User: The target is a nonstructural protein from Microviridae sp.

Target sequence: MQKVICSVRDITANVYSNPFTSQNVQTAMRDFAHACRDEASQLFKNPEDFQLFQLGTFDDDLGVIVGSEPKLVANATQFSLSKGE

Starting antibody Fv, with heavy (HC) and light (LC) chains each numbered sequentially: VH: DVQLQESGPSLVKPSQTLSLTCSVTGDSDTYDFWSWIRKFPGNRLEYMGYVEYDDDTYYNPSLKSRISITRDTSKNQYYLDLNSVTTEDTATYYCANQQLEYWGQGTLVTVSA VL: DIVLTQSPATLSVTPGNSVSLSCRASQSIYTALHWYQQKSHESPRLLIKYDEDRASGIPSRFRGRGRGTRFRLSINSVETEDFGMYFCQQSNLDPATFGGGTKLEIK

Predicted complex (target, then binder):
């Protein structure tokens, strides 16, 4: 099964976080969106500094990582709407 | 891939609630966010809001007091309710996924006495 | 809300010629600008995401370019199937917003 490898980029520092795997891009985006709404996180406090990127894939049957050019998936600023009630 | 289809009444009277259904078929991602967008006469598009797979909702502030987006995962359907409509709500309504990659065909809703 | 201003409103072109459509944002949206095509009686079709990344199945004659507040969509060697409306959309700041559109029509 092929998973995605993602990282959060700090735009100001021009540094990518330690990479992490997700089931797919949508799962990575869900987790990123929740982090962006966590009031304690830097993503909530400084959303203009953070982006979610896909860096590659990981095949968990073969144990193979395939990297790619970083592909922008989301900006933290796009998850700024208040939760509906 | 993924196919979306809007359904519901094409005519709604002022002050009533506009209710639409989005039916999703094909290989949809259960974790995707499902959005509603409308296109007014004169080609102005407005993003209305979305619902996550866990039923959390996020609405355009311009509509927040009037809009409700809900889902029924057993039917793979997503619903838009827009309360207290006026003629200004006449538009073509679309459902789409979060990244606006897959769009429904659109349904024209006219609000008229 | 971020306002997107598209120009020109209408662009007339003879098939085979190339065109460029403009989208300007009221504040920086970095590269979070997307392009859509909509033909009569059809739903919007995603062409370009995040400024220059072509969506699946989109011909290479469509190219996006820009950053910050100024973005362009280029269509090299326009084909008869390319006529219709073109919209830009930003995802940098909620709510997502759209430009007013450019109509590409046959000259």
């Amino acid at each position: 099964m092929q998973k995605v490898i993602c990282s959060v980029r700090d735009i100001t520092a021009n540094v990518y976080s330690n990479p992490f795997t997700s089931q797919n891009v949508q799962t990575a985006m869900r987790d990123f969106a929740h982090a962006c709404r966590d009031e304690a996180s830097q993503l909530f406090k400084n959303p203009e500094d953070f982006q979610l990127f896909q860096l590659g894939t990981f095949d968990d049957d073969l144990g193979v990582i395939v990297g790619s050019e970083p592909k922008l998936v989301a900006n933290a600023t796009q998850f700024s709407l208040s939760k509906g009630e | 891939d993924v196919q979306l289809q809007e359904s519901g009444p094409s005519l709604v009277k002022p002050s009533q609630t506009l209710s639409l259904t989005c039916s999703v078929t094909g290989d949809s991602d259960t974790y995707d966010f499902w959005s509603w967008i409308r296109k007014f006469p004169g080609n102005r598009l407005e993003y209305m809001g979305y619902v996550e797979y866990d039923d959390d909702t996020y609405y355009n502030p311009s509509l927040k007091s009037r809009i409700s987006i809900t889902r029924d995962t057993s039917k793979n359907q997503y619903y838009l309710d827009l309360n207290s409509v006026t003629t200004e709500d006449t538009a073509t309504y679309y459902c789409a996924n979060q990244q606006l990659e897959y769009w429904g065909q659109g349904t024209l809703v006219t609000v008229s006495a | 809300d971020i306002v997107l201003t598209q120009s020109p409103a209408t662009l007339s072109v003879t098939p085979g010629n190339s065109v460029s459509l403009s989208c300007r944002a009221s504040q920086s949206i970095y590269t979070a600008l997307h392009w859509y095509q909509q033909k009569s009686h059809e739903s919007p079709r995603l062409l370009i995401k995040y400024d220059e990344d072509r969506a699946s199945g989109i011909p290479s004659r469509f190219r996006g370019r820009g950053r910050g507040t100024r973005f362009r969509l280029s269509i090299n060697s326009v084909e008869t199937e390319d006529f219709g409306m073109y919209f830009c959309q930003q995802s940098n700041l909620d709510p997502a917003t759209f430009g007013g559109g450019t109509k590409l029509e046959i000259k």

Expert: All structures and outcomes here are computed predictions, untested by experiment.

User: HC Q98, in CDR-H3, only grazes target M29, Q78 and F79. Would Q98F be a gain or a loss for binding?

Expert: A predicted gain, and it is carried forward. F98 rests against all three residues. A nonpolar side chain probably suits the methionine and phenylalanine there better than an amide does.

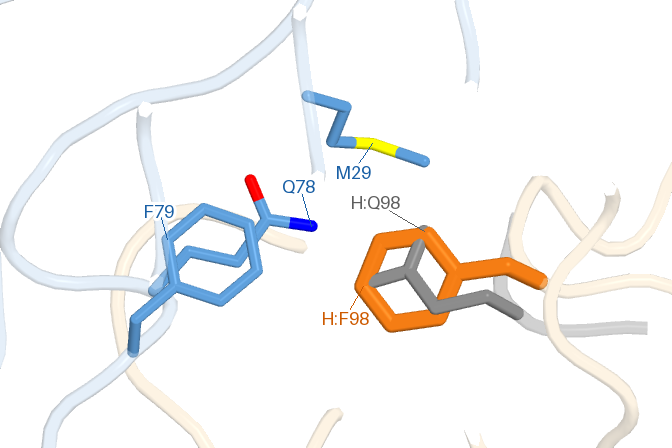
HC Q98F beside target M29, Q78 and F79, with the old side chain gray, the new one orange and target residues blue. The close-ups each come from a single predicted structure, whose polar contacts are dashed; a bond that most other predictions lack is treated as absent in the text.

User: HC D56, in CDR-H2, forms a salt bridge with target K83. Is D56N expected to enhance or reduce affinity?

Expert: It is expected to reduce it, so D56 stays. The pose shifts, and N56 lies against target R37 instead. The salt bridge, which a neutral amide cannot make, may help hold this pose.

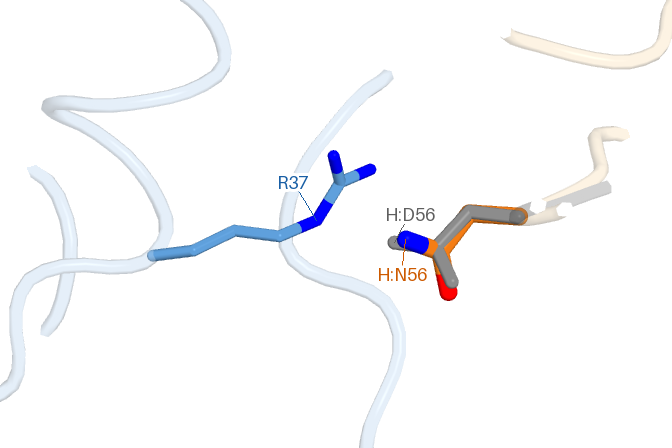
HC D56N near target R37, with the old binder overlaid on the new pose.

User: HC F33, in CDR-H1, leans on target R30. Is F33I favourable for binding?

Expert: No, it is predicted to be strongly unfavourable and is dropped. No reliable pose emerges. Possibly arginine needs a flat ring to lie against, which branched isoleucine lacks.

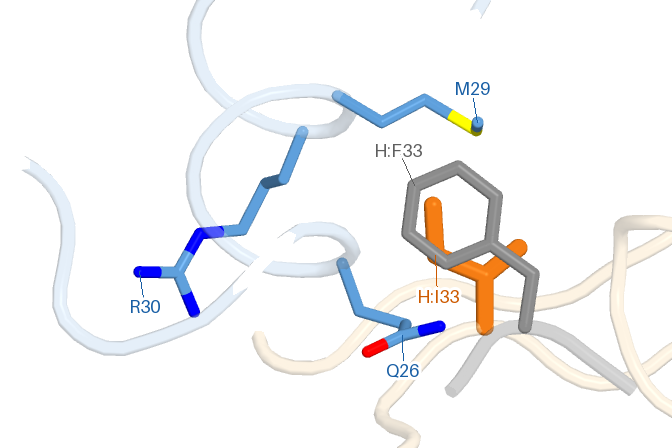
HC F33I with target Q26, M29 and R30.

User: LC A32, in CDR-L1, hardly reaches target N75. How does A32Y compare with the best design so far?

Expert: It outperforms it in predicted affinity and is kept. Y32 covers N75 and hydrogen-bonds to target Q51. It seems to span a gap that alanine leaves open, delivering a polar tip to a polar partner.

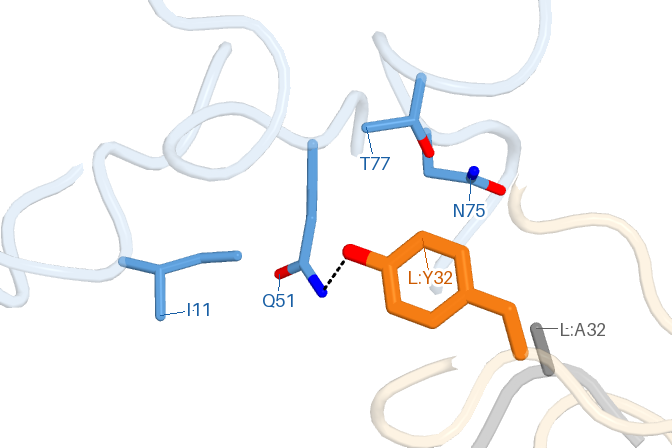
LC A32Y with target I11, Q51, N75 and T77.

User: Next is HC F98L/Q99K with LC S91Y. F98 contacts target M29, Q78 and F79, while Q99 touches M29 and hydrogen-bonds to Q78 and the V73 backbone. S91, in CDR-L3, bonds to target N75 through its backbone. Stronger or weaker binding?

Expert: Much weaker, the predictions say, so none is kept. There is no trustworthy pose to inspect. Added charge or bulk could disturb these hydrogen bonds, but no single mutation can be blamed.

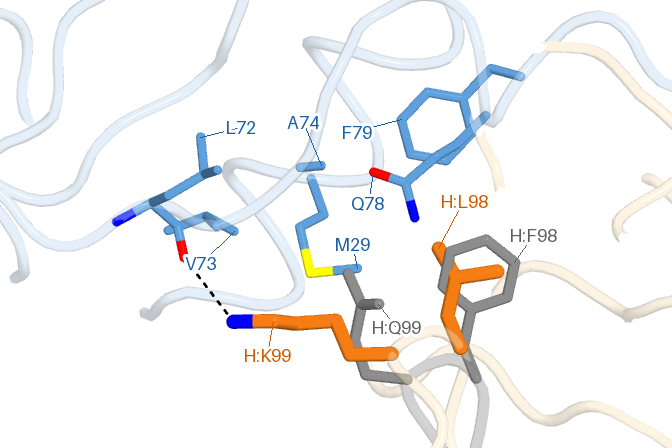
HC F98L/Q99K with target M29, L72, V73, A74, Q78 and F79.

User: LC Y32 lies against target N75 and hydrogen-bonds to Q51. Would Y32F disrupt binding?

Expert: Yes, predicted binding weakens, and tyrosine stays. F32 touches target L72, A74 and N75 but loses the Q51 bond. Only the hydroxyl has been removed, which suggests that this bond matters.

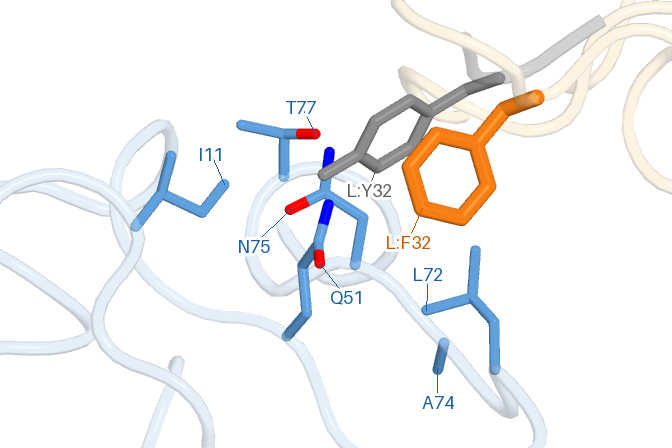
LC Y32F with target I11, Q51, L72, A74, N75 and T77.

User: HC D56 still pairs with target K83. Would D56I be a gain or a loss?

Expert: A large predicted loss, so it is discarded. The pose shifts, I56 meets target R37 and L81, and neighbouring HC residues lose hydrogen bonds to R37 and G84. As with asparagine, giving up the salt bridge appears to unsettle CDR-H2.

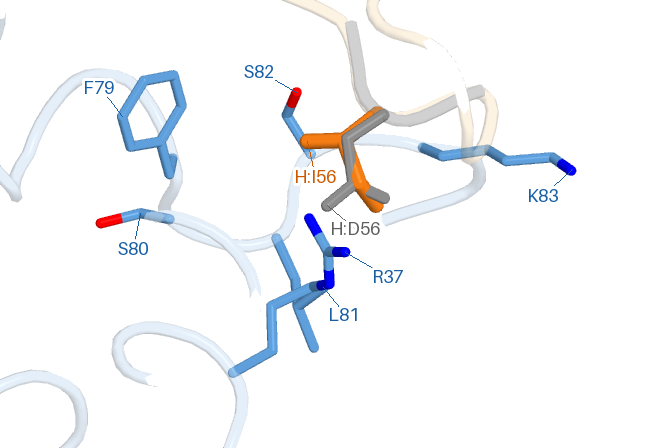
HC D56I with target R37, F79, S80, L81, S82 and K83, the old binder overlaid on the new pose.

User: In CDR-L3, LC S91 has its backbone bond to target N75. LC D94 touches target Q78 and L81 and hydrogen-bonds to the S80 and L81 backbone. Is S91R/D94L expected to enhance or reduce affinity?

Expert: It is expected to enhance it, and both mutations are carried forward. R91 keeps the N75 bond and reaches Q78. L94 nestles against target F79, S80 and L81, pairing backbone to backbone with S80 and S82. Leucine plausibly suits this partly nonpolar stretch, though the two effects cannot be separated. Meanwhile, HC D56 loses its salt bridge to K83.

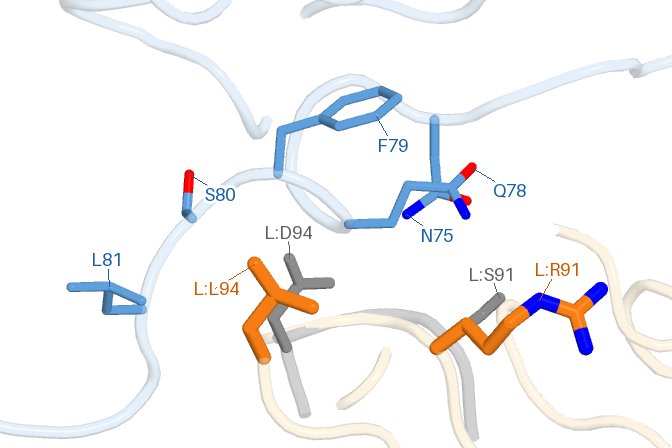
LC S91R/D94L with target N75, Q78, F79, S80 and L81.

User: LC Y50, in CDR-L2, sits against target L72 and hydrogen-bonds to N75 and the V73 backbone. Is Y50L favourable?

Expert: No, it is predicted to be very unfavourable, and Y50 stays. The complex cannot be placed with confidence. Leucine offers neither a ring nor a hydrogen-bonding group, and this target strand may need both.

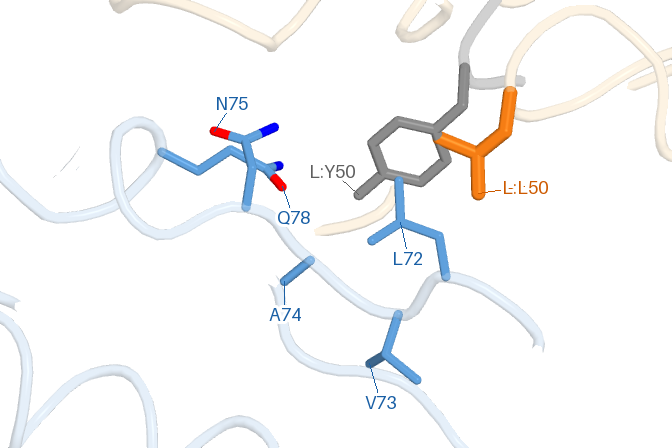
LC Y50L with target L72, V73, A74, N75 and Q78.

User: HC D32, in CDR-H1, touches target Q26. How does D32I compare with the best design so far?

Expert: It closely matches it in predicted affinity and is not adopted. I32 contacts target Q26, T27 and R30, but the wider contact brings no clear benefit. This position seems tolerant.

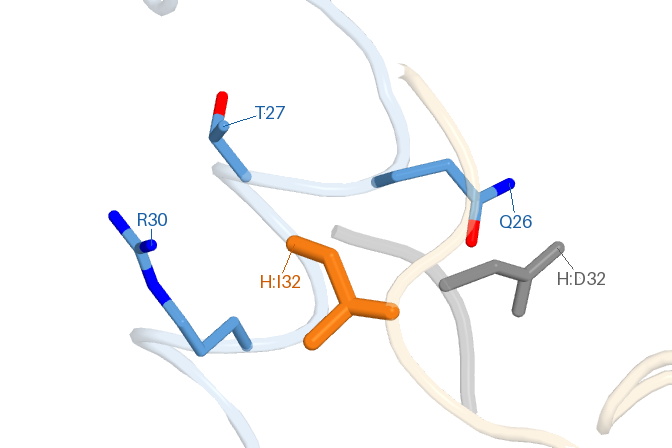
HC D32I with target Q26, T27 and R30.

User: Now HC Y50W/F98L with LC Y32H. HC Y50, in CDR-H2, skims target R37 and F79, and F98 contacts M29, Q78 and F79. LC Y32 touches target N75 and bonds to Q51. Stronger or weaker?

Expert: Far weaker in the prediction, so all three are dropped. W50 makes only glancing contacts, L98 loses Q78, and H32 hydrogen-bonds to N75 instead of Q51. Losing Q51 echoes LC Y32F, but the other mutations may contribute too.

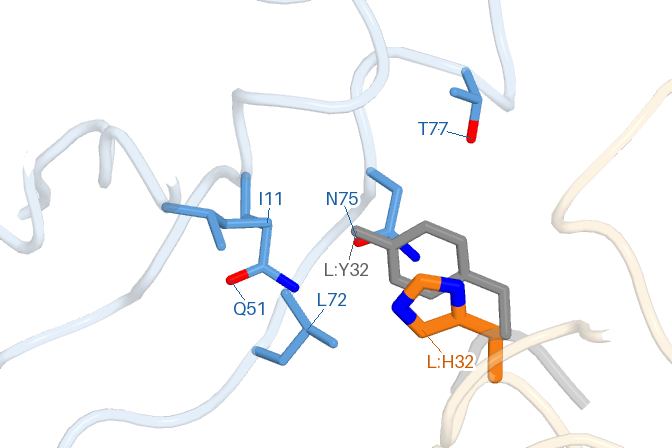
LC Y32H with target I11, Q51, L72, N75 and T77.

User: HC D32 touches target Q26, while LC Y50 contacts target L72 and bonds to V73 and N75. Would HC D32E with LC Y50W disrupt binding?

Expert: No, predicted binding is about unchanged, and the best design so far stands. E32 only brushes Q26. W50 lies along L72 and V73 and keeps a hydrogen bond to N75, so a ring with a polar group appears able to replace tyrosine where leucine cannot.

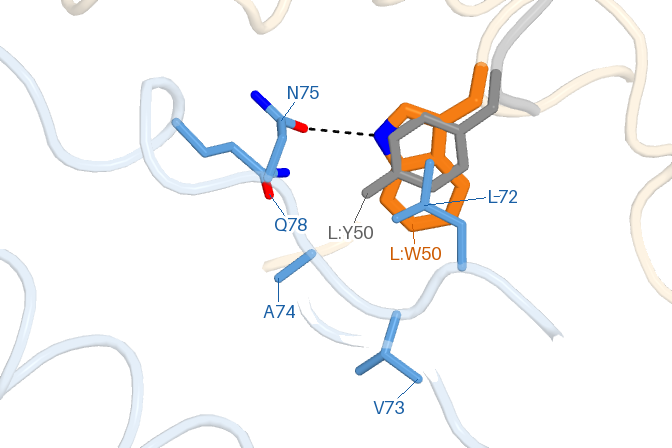
LC Y50W with target L72, V73, A74, N75 and Q78.

User: LC R91 touches target Q78 and bonds to N75 through its backbone. Would R91P be a gain or a loss?

Expert: A large predicted loss, so R91 stays. P91 loses the N75 bond and scarcely reaches Q78, and HC Q99 loses contacts with target M29 and Q78. Proline's rigid backbone, which lacks an amide hydrogen, probably disturbs a bond that serine and arginine both support.

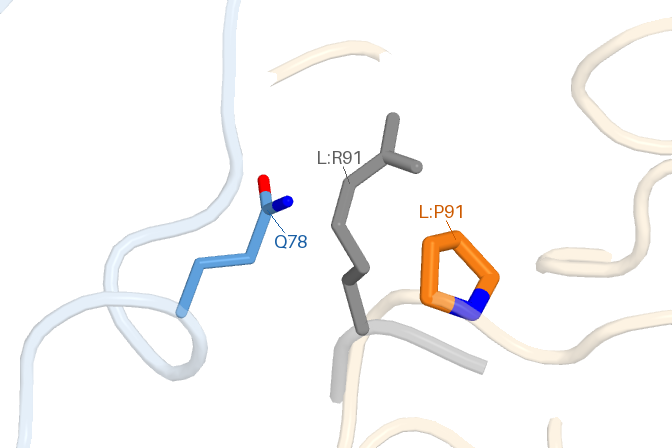
LC R91P with target Q78.

User: LC N92, in CDR-L3, hydrogen-bonds to target T77 through both side chain and backbone, and pairs with the Q78 backbone. Is N92L expected to enhance or reduce affinity?

Expert: It is expected to reduce it sharply and is discarded. L92 touches T77 and keeps that backbone bond, but the other two bonds vanish. Leucine is similar in size, so the polar amide is likely what counts.

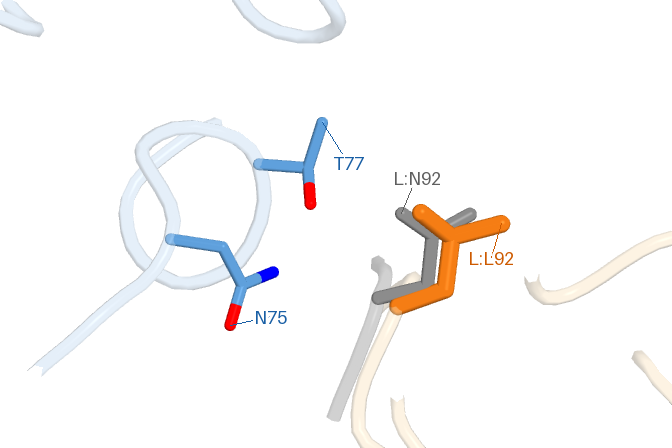
LC N92L with target N75 and T77.

User: HC Y50 skims target R37 and F79, HC D54 in CDR-H2 hydrogen-bonds to target H34, and HC F98 contacts target M29, Q78 and F79. Is Y50E/D54N/F98T favourable?

Expert: No, it is predicted to be highly unfavourable, and none is kept. No dependable pose is found. Replacing two rings with smaller polar groups may strip away packing, but the individual effects are unknown.

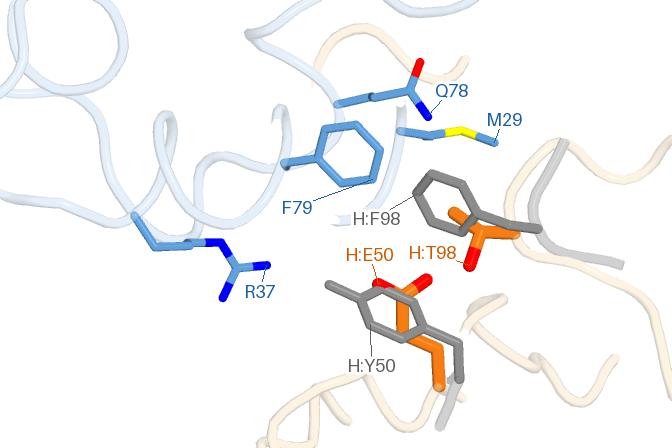
HC Y50E/F98T with target M29, R37, Q78 and F79.

User: HC F98 still rests against target M29, Q78 and F79. How does F98I alone compare with the best design so far?

Expert: Its predicted affinity is about equal, so F98 stays. I98 keeps only the M29 contact, suggesting that nonpolar packing against the methionine matters more than the ring itself.

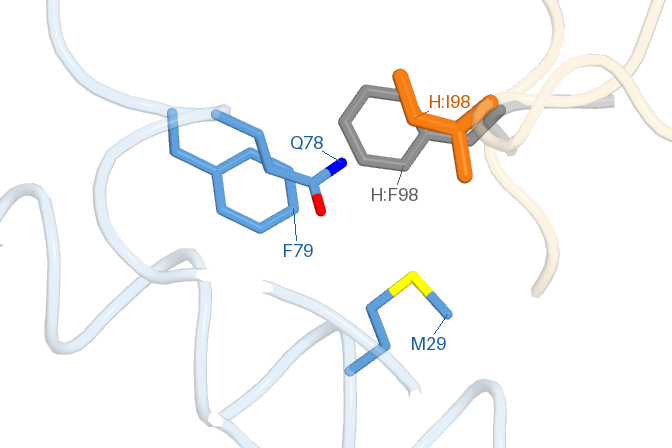
HC F98I with target M29, Q78 and F79.

User: Next is HC D56N with LC Y30R/E52S. LC Y30, in CDR-L1, touches target I11. Neither HC D56 nor LC E52, in CDR-L2, has a steady target contact now. Stronger or weaker?

Expert: Stronger in the prediction, and all three are kept. R30 lies against target E48, N56 grazes target R37, and S52 makes no lasting contact. LC Y50 also gains contacts with target A74, Q78 and the N75 backbone. Arginine may suit the acidic E48, though no salt bridge is seen and no mutation can be credited alone. Unlike before, D56N has no K83 salt bridge to break, which may explain why it is tolerated.

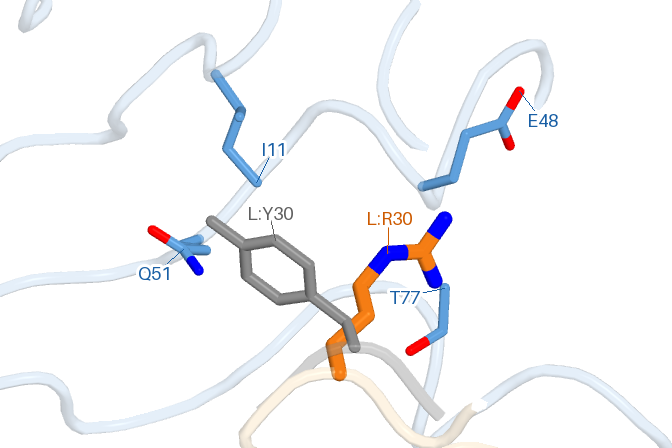
LC Y30R with target I11, E48, Q51 and T77.

User: Which design is best overall?

Expert: This last one, which carries HC D56N/Q98F and LC Y30R/A32Y/E52S/S91R/D94L. It has a confidently modelled interface and is predicted to bind far better than the start.

Final sequence: VH: DVQLQESGPSLVKPSQTLSLTCSVTGDSDTYDFWSWIRKFPGNRLEYMGYVEYDDNTYYNPSLKSRISITRDTSKNQYYLDLNSVTTEDTATYYCANFQLEYWGQGTLVTVSA VL: DIVLTQSPATLSVTPGNSVSLSCRASQSIRTYLHWYQQKSHESPRLLIKYDSDRASGIPSRFRGRGRGTRFRLSINSVETEDFGMYFCQQRNLLPATFGGGTKLEIK

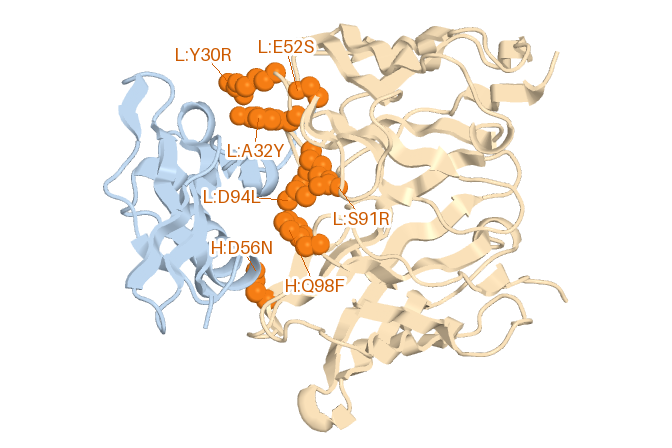
The whole final complex, with the target pale blue, the binder pale orange and side chains that differ from the start as orange spheres.

User: What does this target want from a binder?

Expert: The predictions favour hydrogen bonds along target V73 to S82, alongside nonpolar packing around M29 and F79.

On LC, they favour tyrosine at 32 to reach target Q51, a hydrogen-bonding aromatic at 50 for target L72 to N75, and asparagine at 92 for target T77 and Q78. Position 91 should preserve its backbone bond to target N75. Arginine there is favoured together with leucine at 94, which lies against target F79 to L81.

On HC, they favour phenylalanine at 33 against target R30, and phenylalanine or isoleucine at 98 against target M29. Position 32 seems permissive, while an acid at 56 appears useful when it pairs with target K83.

They disfavour proline at LC 91, replacing the rings at HC 33 or LC 50 with aliphatic side chains, and removing the polar groups at LC 32 or 92.